Client: The target is a bacterial nuclear transport factor 2 family protein: MTKVAENAAIEVMENHIDALNNLDEERLIKTLHFPHYRLAGTRLTCWHTSERYLADFRERAGDRWASSRWNKLDVQRSSNEKVHLLVEVIRLDNYDKVITSFESLWVITQQEQKWAALFRSSFAES

The starting nanobody, numbered sequentially along its chain, is: QVQLQESGGGLVQAGGSLRLSCTASGRTDSLKDMGWFRQAPGKEREFVATVNLVLGRTDYADSVKGRFTISRDNAKNTVYLQMNSLKPEDTAVYYCAAADKPRSVRRGEDLYWGQGTQVTVSS

Consultant: Every structure and every gain or loss in binding described here is computed, not measured.

Client: Binder Val54 rests against target Leu23 and Glu25, and binder Arg103 against target Ala66. How would you characterise V54I with R103I?

Consultant: Unfavourable: predicted binding suffers greatly. The mutant has no reliable pose, so contacts cannot tell us whether added bulk or lost charge is responsible.

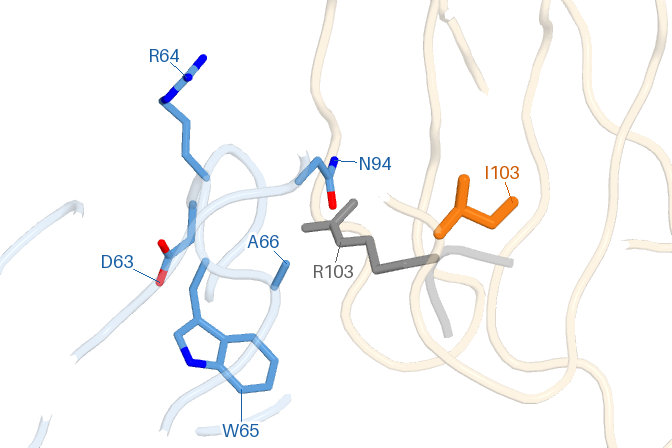
R103I near target Trp65, Ala66 and Asn94, with the old side chain gray, the new one orange and target residues blue. Here and below, any dashes link polar atoms that lie close in one sampled model; the text follows the consensus of the predictions, so the two can differ.

Client: Binder Arg57 hydrogen-bonds to the backbone of target Asp63 and Trp65, and binder Arg107 forms a salt bridge with target Asp96. R57Y with R107S: keep or toss?

Consultant: Toss; modelled binding worsens sharply, and the binder's placement becomes uncertain. Removing two positive charges beside target aspartates is a plausible cause.

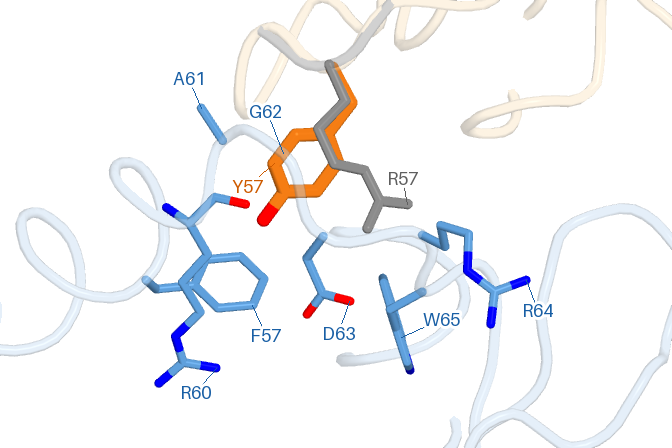
R57Y, overlaid on the earlier pose, near target Asp63 and Trp65.

Client: Binder Asp59 only grazes target Asn94 and Tyr95, and binder Arg106 grazes that same tyrosine. Could D59L with R106L cost some grip?

Consultant: No, the predicted grip tightens, and this becomes the working design. Leu59 now sits against target Asn94, and Leu106 against target Tyr95. Leucines may suit this uncharged patch because they shed water more easily than charged groups, though neither can be credited alone.

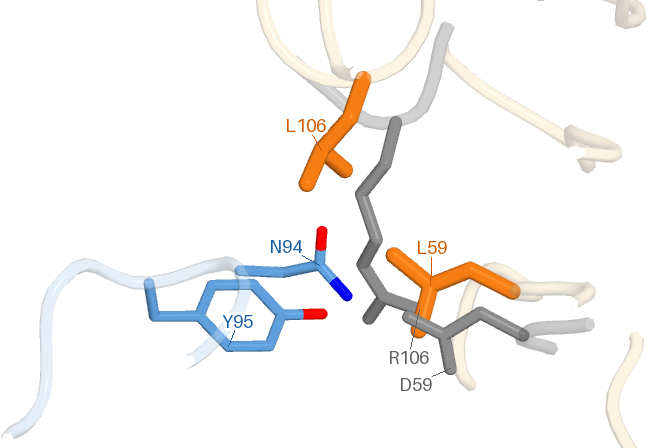
R106L and D59L beside target Asn94 and Tyr95.

Client: Binder Lys32 contacts target Leu23, and binder Pro102 contacts target Asn22 and Leu23. Would K32N with P102D strengthen the grip?

Consultant: No, the computed grip is far weaker, with no trustworthy pose. Both replacements put short polar groups near a hydrophobic leucine, and losing proline may also loosen CDR3.

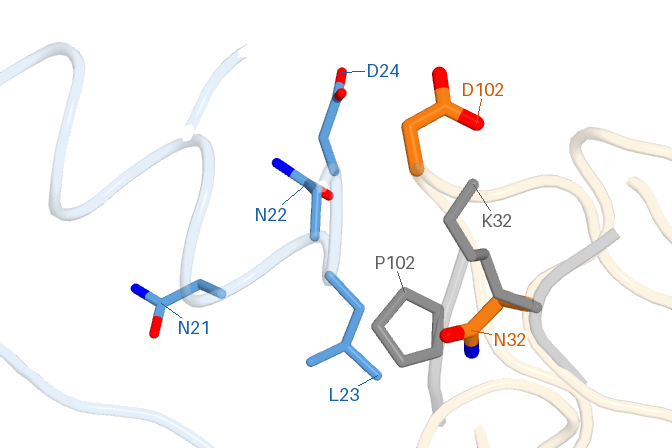
P102D and K32N, overlaid on the earlier pose, near target Asn22 and Leu23.

Client: Binder Leu59 leans on target Asn94, while binder Arg107 pairs with target Asp96. What is the effect of L59N with R107Y?

Consultant: Unfavourable: binding is expected to suffer badly. No clear arrangement emerges, but tyrosine cannot form that salt bridge, and asparagine offers less nonpolar surface than leucine.

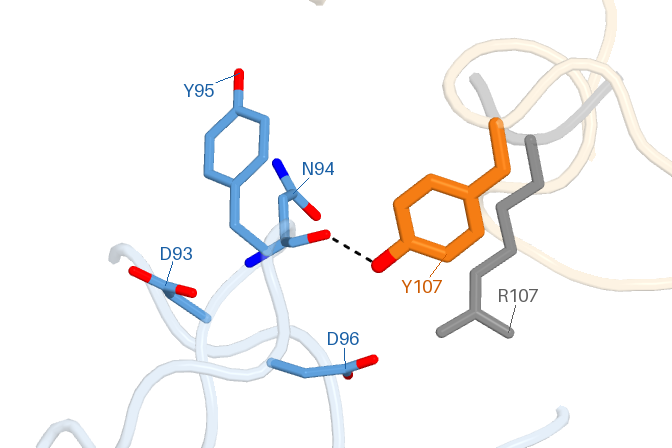
R107Y near target Tyr95 and Asp96.

Client: Binder Leu55 nestles among target Leu23, Arg58, Ala61 and Trp65. Binder Arg57 bonds to the target backbone at Gly62, Asp63 and Trp65. L55Y with R57Y: keep or toss?

Consultant: Toss; predicted binding is much worse, and the pose is unresolved. Two rings may crowd this target loop, and tyrosine cannot reproduce arginine's several hydrogen bonds.

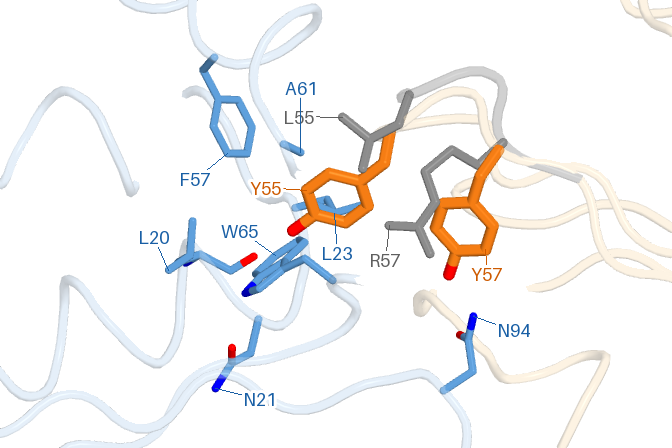
R57Y and L55Y, overlaid on the earlier pose, near target Leu23, Ala61 and Trp65.

Client: Binder Lys32 touches target Leu23. Binder Arg103 now touches target Ala66 and Asn94 and forms a salt bridge with Asp96. Could K32V with R103L loosen the hold?

Consultant: Yes, the modelled hold loosens drastically, leaving no dependable contacts to inspect. Losing a positive partner for target Asp96 may contribute.

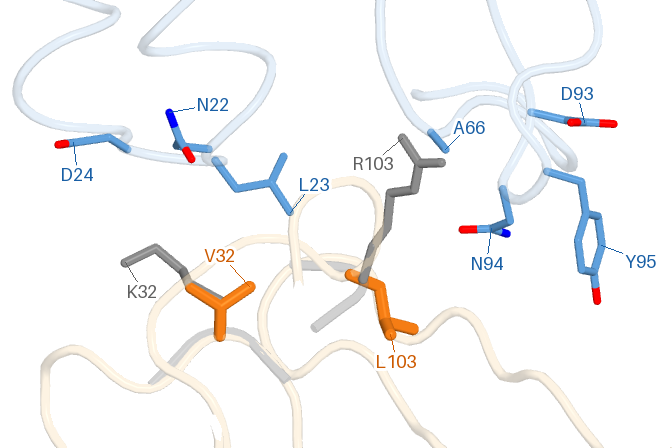
R103L and K32V, overlaid on the earlier pose, near target Leu23, Ala66 and Asn94.

Client: Binder Lys101 just brushes target Asn22, and binder Leu106 lies against target Tyr95. Would K101F with L106I strengthen binding?

Consultant: No, it is predicted to weaken greatly, and the binder cannot be placed reliably. The old contacts do not explain so large a loss.

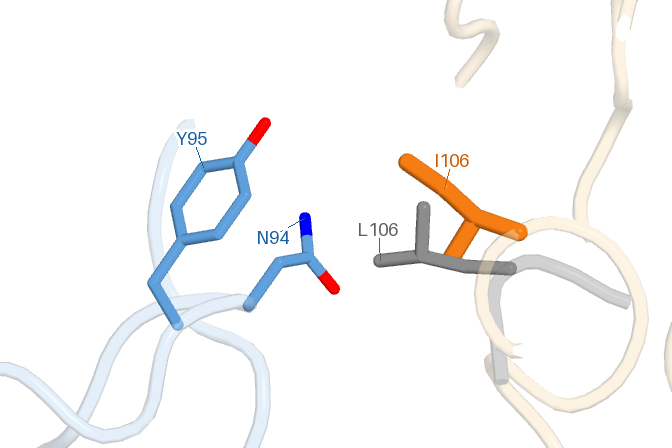
L106I beside target Asn94 and Tyr95.

Client: Binder Asn52 scarcely reaches target Leu23, and binder Leu59 meets target Asn94. How do you rate N52F with L59Q?

Consultant: Unfavourable: computed binding drops steeply, with no settled pose. Phenylalanine may be too large here, while glutamine may give up leucine's packing.

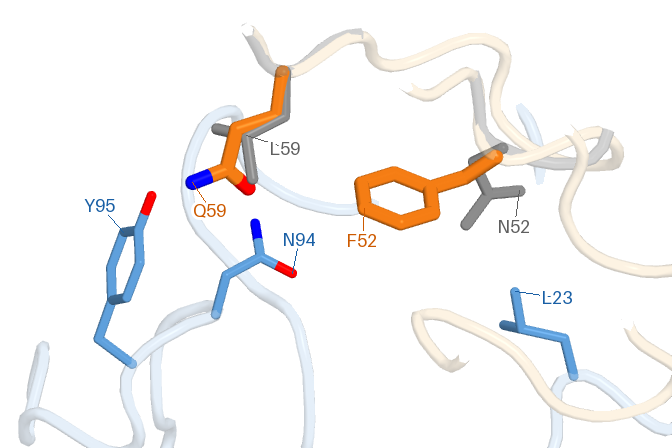
L59Q and N52F, overlaid on the earlier pose, near target Leu23, Asn94 and Tyr95.

Client: At those same contacts with target Leu23 and Asn94, take N52R with L59I. Keep or toss?

Consultant: Toss; expected binding is far poorer, and the geometry is uncertain. Arginine brings bulk and charge toward a hydrophobic residue, and isoleucine branches closer to the backbone than leucine. Either might spoil the fit.

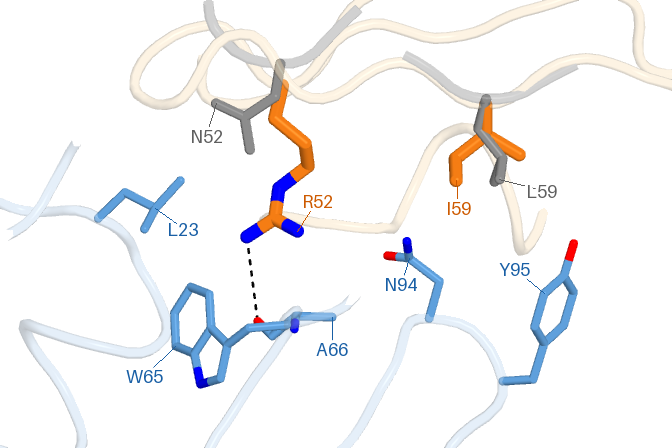
N52R and L59I near target Leu23, Trp65 and Asn94.

Client: With binder Asn52 skimming target Leu23 and binder Arg107 paired with target Asp96, could N52Q with R107V cost some grip?

Consultant: Yes, the predicted grip loosens severely, and no convincing complex emerges. Valine cannot keep the salt bridge, a likely cost, although the longer glutamine may also matter.

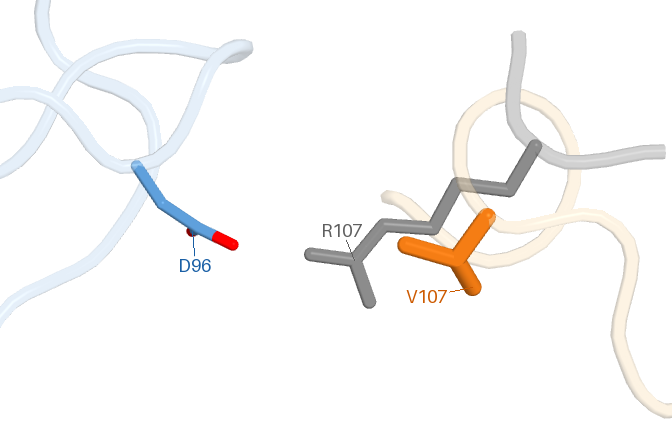
R107V beside target Asp96.

Client: Binder Val54 and Leu55 both touch target Leu23, and the latter also meets target Arg58, Ala61 and Trp65. Would V54T with L55I strengthen the hold?

Consultant: No, the modelled hold is much weaker, without a credible pose. Sizes hardly change, so threonine's hydroxyl or isoleucine's different branching may disturb a close fit.

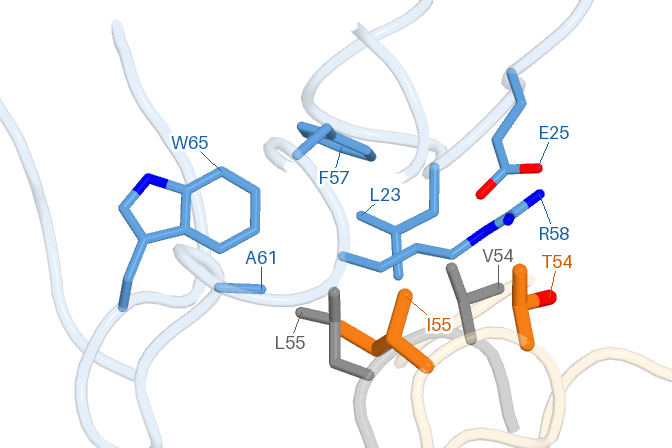
L55I and V54T near target Leu23, Phe57 and Trp65.

Client: Binder Asn52 lightly touches target Leu23, while binder Arg103 reaches target Ala66, Asn94 and Asp96. Characterise N52Y with R103N.

Consultant: Unfavourable: predicted binding suffers heavily. The new contacts are uncertain, but the mutant combines two suspected liabilities, a larger residue at binder position 52 and the loss of charge at 103.

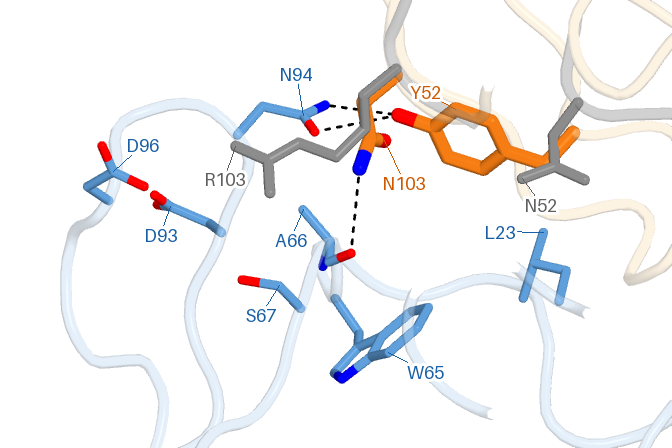
R103N and N52Y near target Leu23, Ala66 and Asp96.

Client: Binder Leu59 rests on target Asn94, and binder Arg107 pairs with target Asp96. L59Q with R107I: keep or toss?

Consultant: Toss; computed binding worsens. Gln59 only brushes target Asn94 and Tyr95, and Ile107 makes no lasting contact, so that salt bridge is gone. Binder Leu55 also loses target Trp65, which suggests that the disturbance spreads beyond the replaced residues.

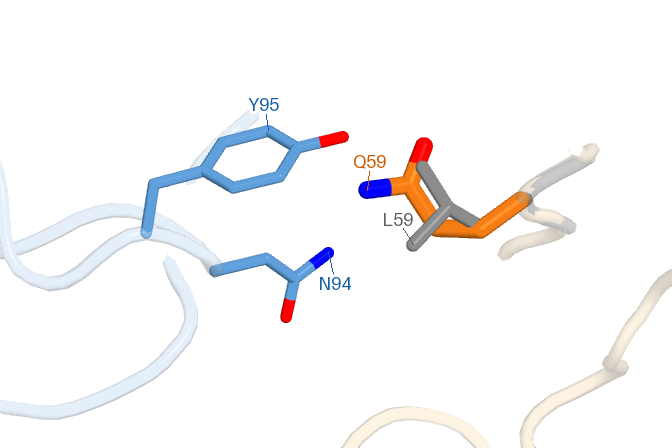
L59Q beside target Asn94 and Tyr95.

Client: Binder Asp33 has no stable target contact. Binder Arg57 lies against target Asp63 and Trp65, bonding to their backbone and that of Gly62. Could D33A with R57K cost some grip?

Consultant: No, the predicted grip tightens, and both replacements join the working design. Lys57 keeps the backbone bonds to target Gly62 and Trp65 and still touches Asp63. Lysine remains a flexible, positive hydrogen-bond donor, which probably suits this loop. Binder Ala33 has no stable contact either, so the contacts do not explain the gain or show which replacement provides it.

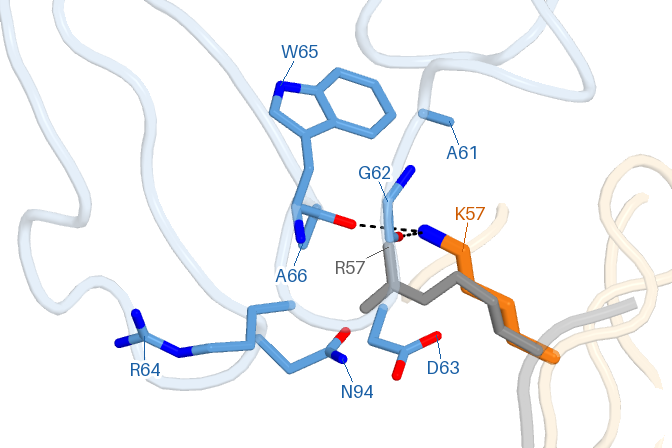
R57K beside target Gly62, Asp63 and Trp65.

Client: Binder Leu55 still contacts target Leu23, Arg58, Ala61 and Trp65, while binder Ala99 makes no persistent contact. Would L55Q with A99S strengthen the grip?

Consultant: Yes, modelled binding strengthens, and both enter the working design. Gln55 hydrogen-bonds to the backbone of target Phe57 and lies against target Arg60. Binder Asn52 now settles against target Leu23, and binder Lys57 gains contact with target Arg60 while losing its bond to Gly62. Glutamine's amide can satisfy a backbone group as leucine cannot, which may explain the gain, though binder Ser99 could help without any steady contact of its own.

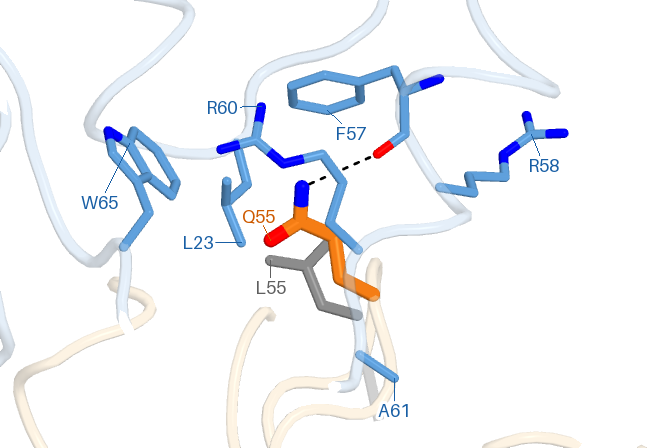
L55Q near target Phe57, Arg60 and Trp65.

Client: Binder Val54 now touches target Leu23, Glu25 and Phe57, and binder Leu106 touches target Asn94. What is the effect of V54I with L106F?

Consultant: Unfavourable: predicted binding falls a long way, with no reliable placement. Both side chains grow, so crowding is plausible. The working design stays as it is.

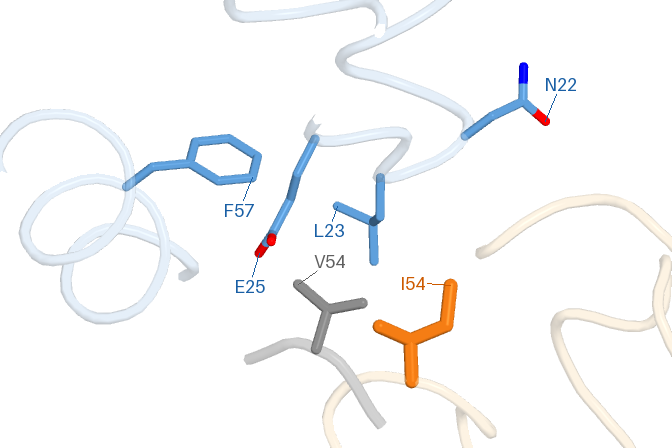
V54I near target Leu23, Glu25 and Phe57.

Client: Which design is best overall?

Consultant: The one carrying D33A, L55Q, R57K, D59L, A99S and R106L. It has a confidently modelled interface and is predicted to bind far better than the start: QVQLQESGGGLVQAGGSLRLSCTASGRTDSLKAMGWFRQAPGKEREFVATVNLVQGKTLYADSVKGRFTISRDNAKNTVYLQMNSLKPEDTAVYYCAASDKPRSVLRGEDLYWGQGTQVTVSS

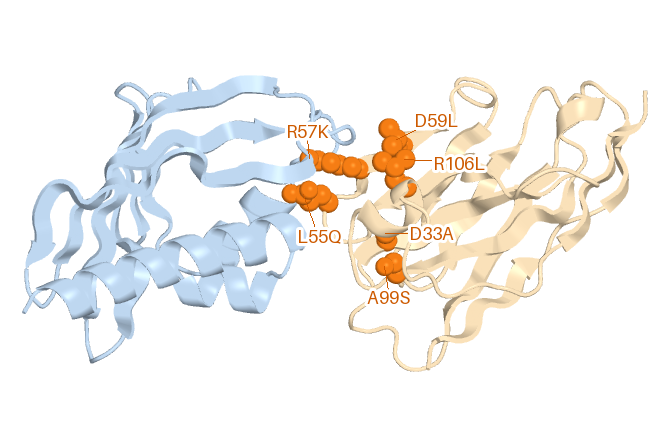
The whole final complex, with the target pale blue, the binder pale orange and side chains that differ from the start as orange spheres.

Client: What does this target want from a binder?

Consultant: The predictions favour positive charges facing its aspartates: binder Arg103 and Arg107 pair with target Asp96, and binder Lys57 with target Asp63. They also favour hydrogen bonds from CDR2 to the target backbone, from Gln55 to target Phe57 and from Lys57 to target Trp65. For packing, they favour leucines at binder positions 59 and 106 against target Asn94, and binder Lys32, Asn52, Val54 and Pro102 around target Leu23.

They argue against removing the binder's positive charge at 57, 103 or 107, enlarging 52 or 54, or adding aromatic rings at the interface positions tried. Even leucine-to-isoleucine replacements appear only in losing mutants. Because every mutant pairs two replacements, these preferences for individual positions remain inferences.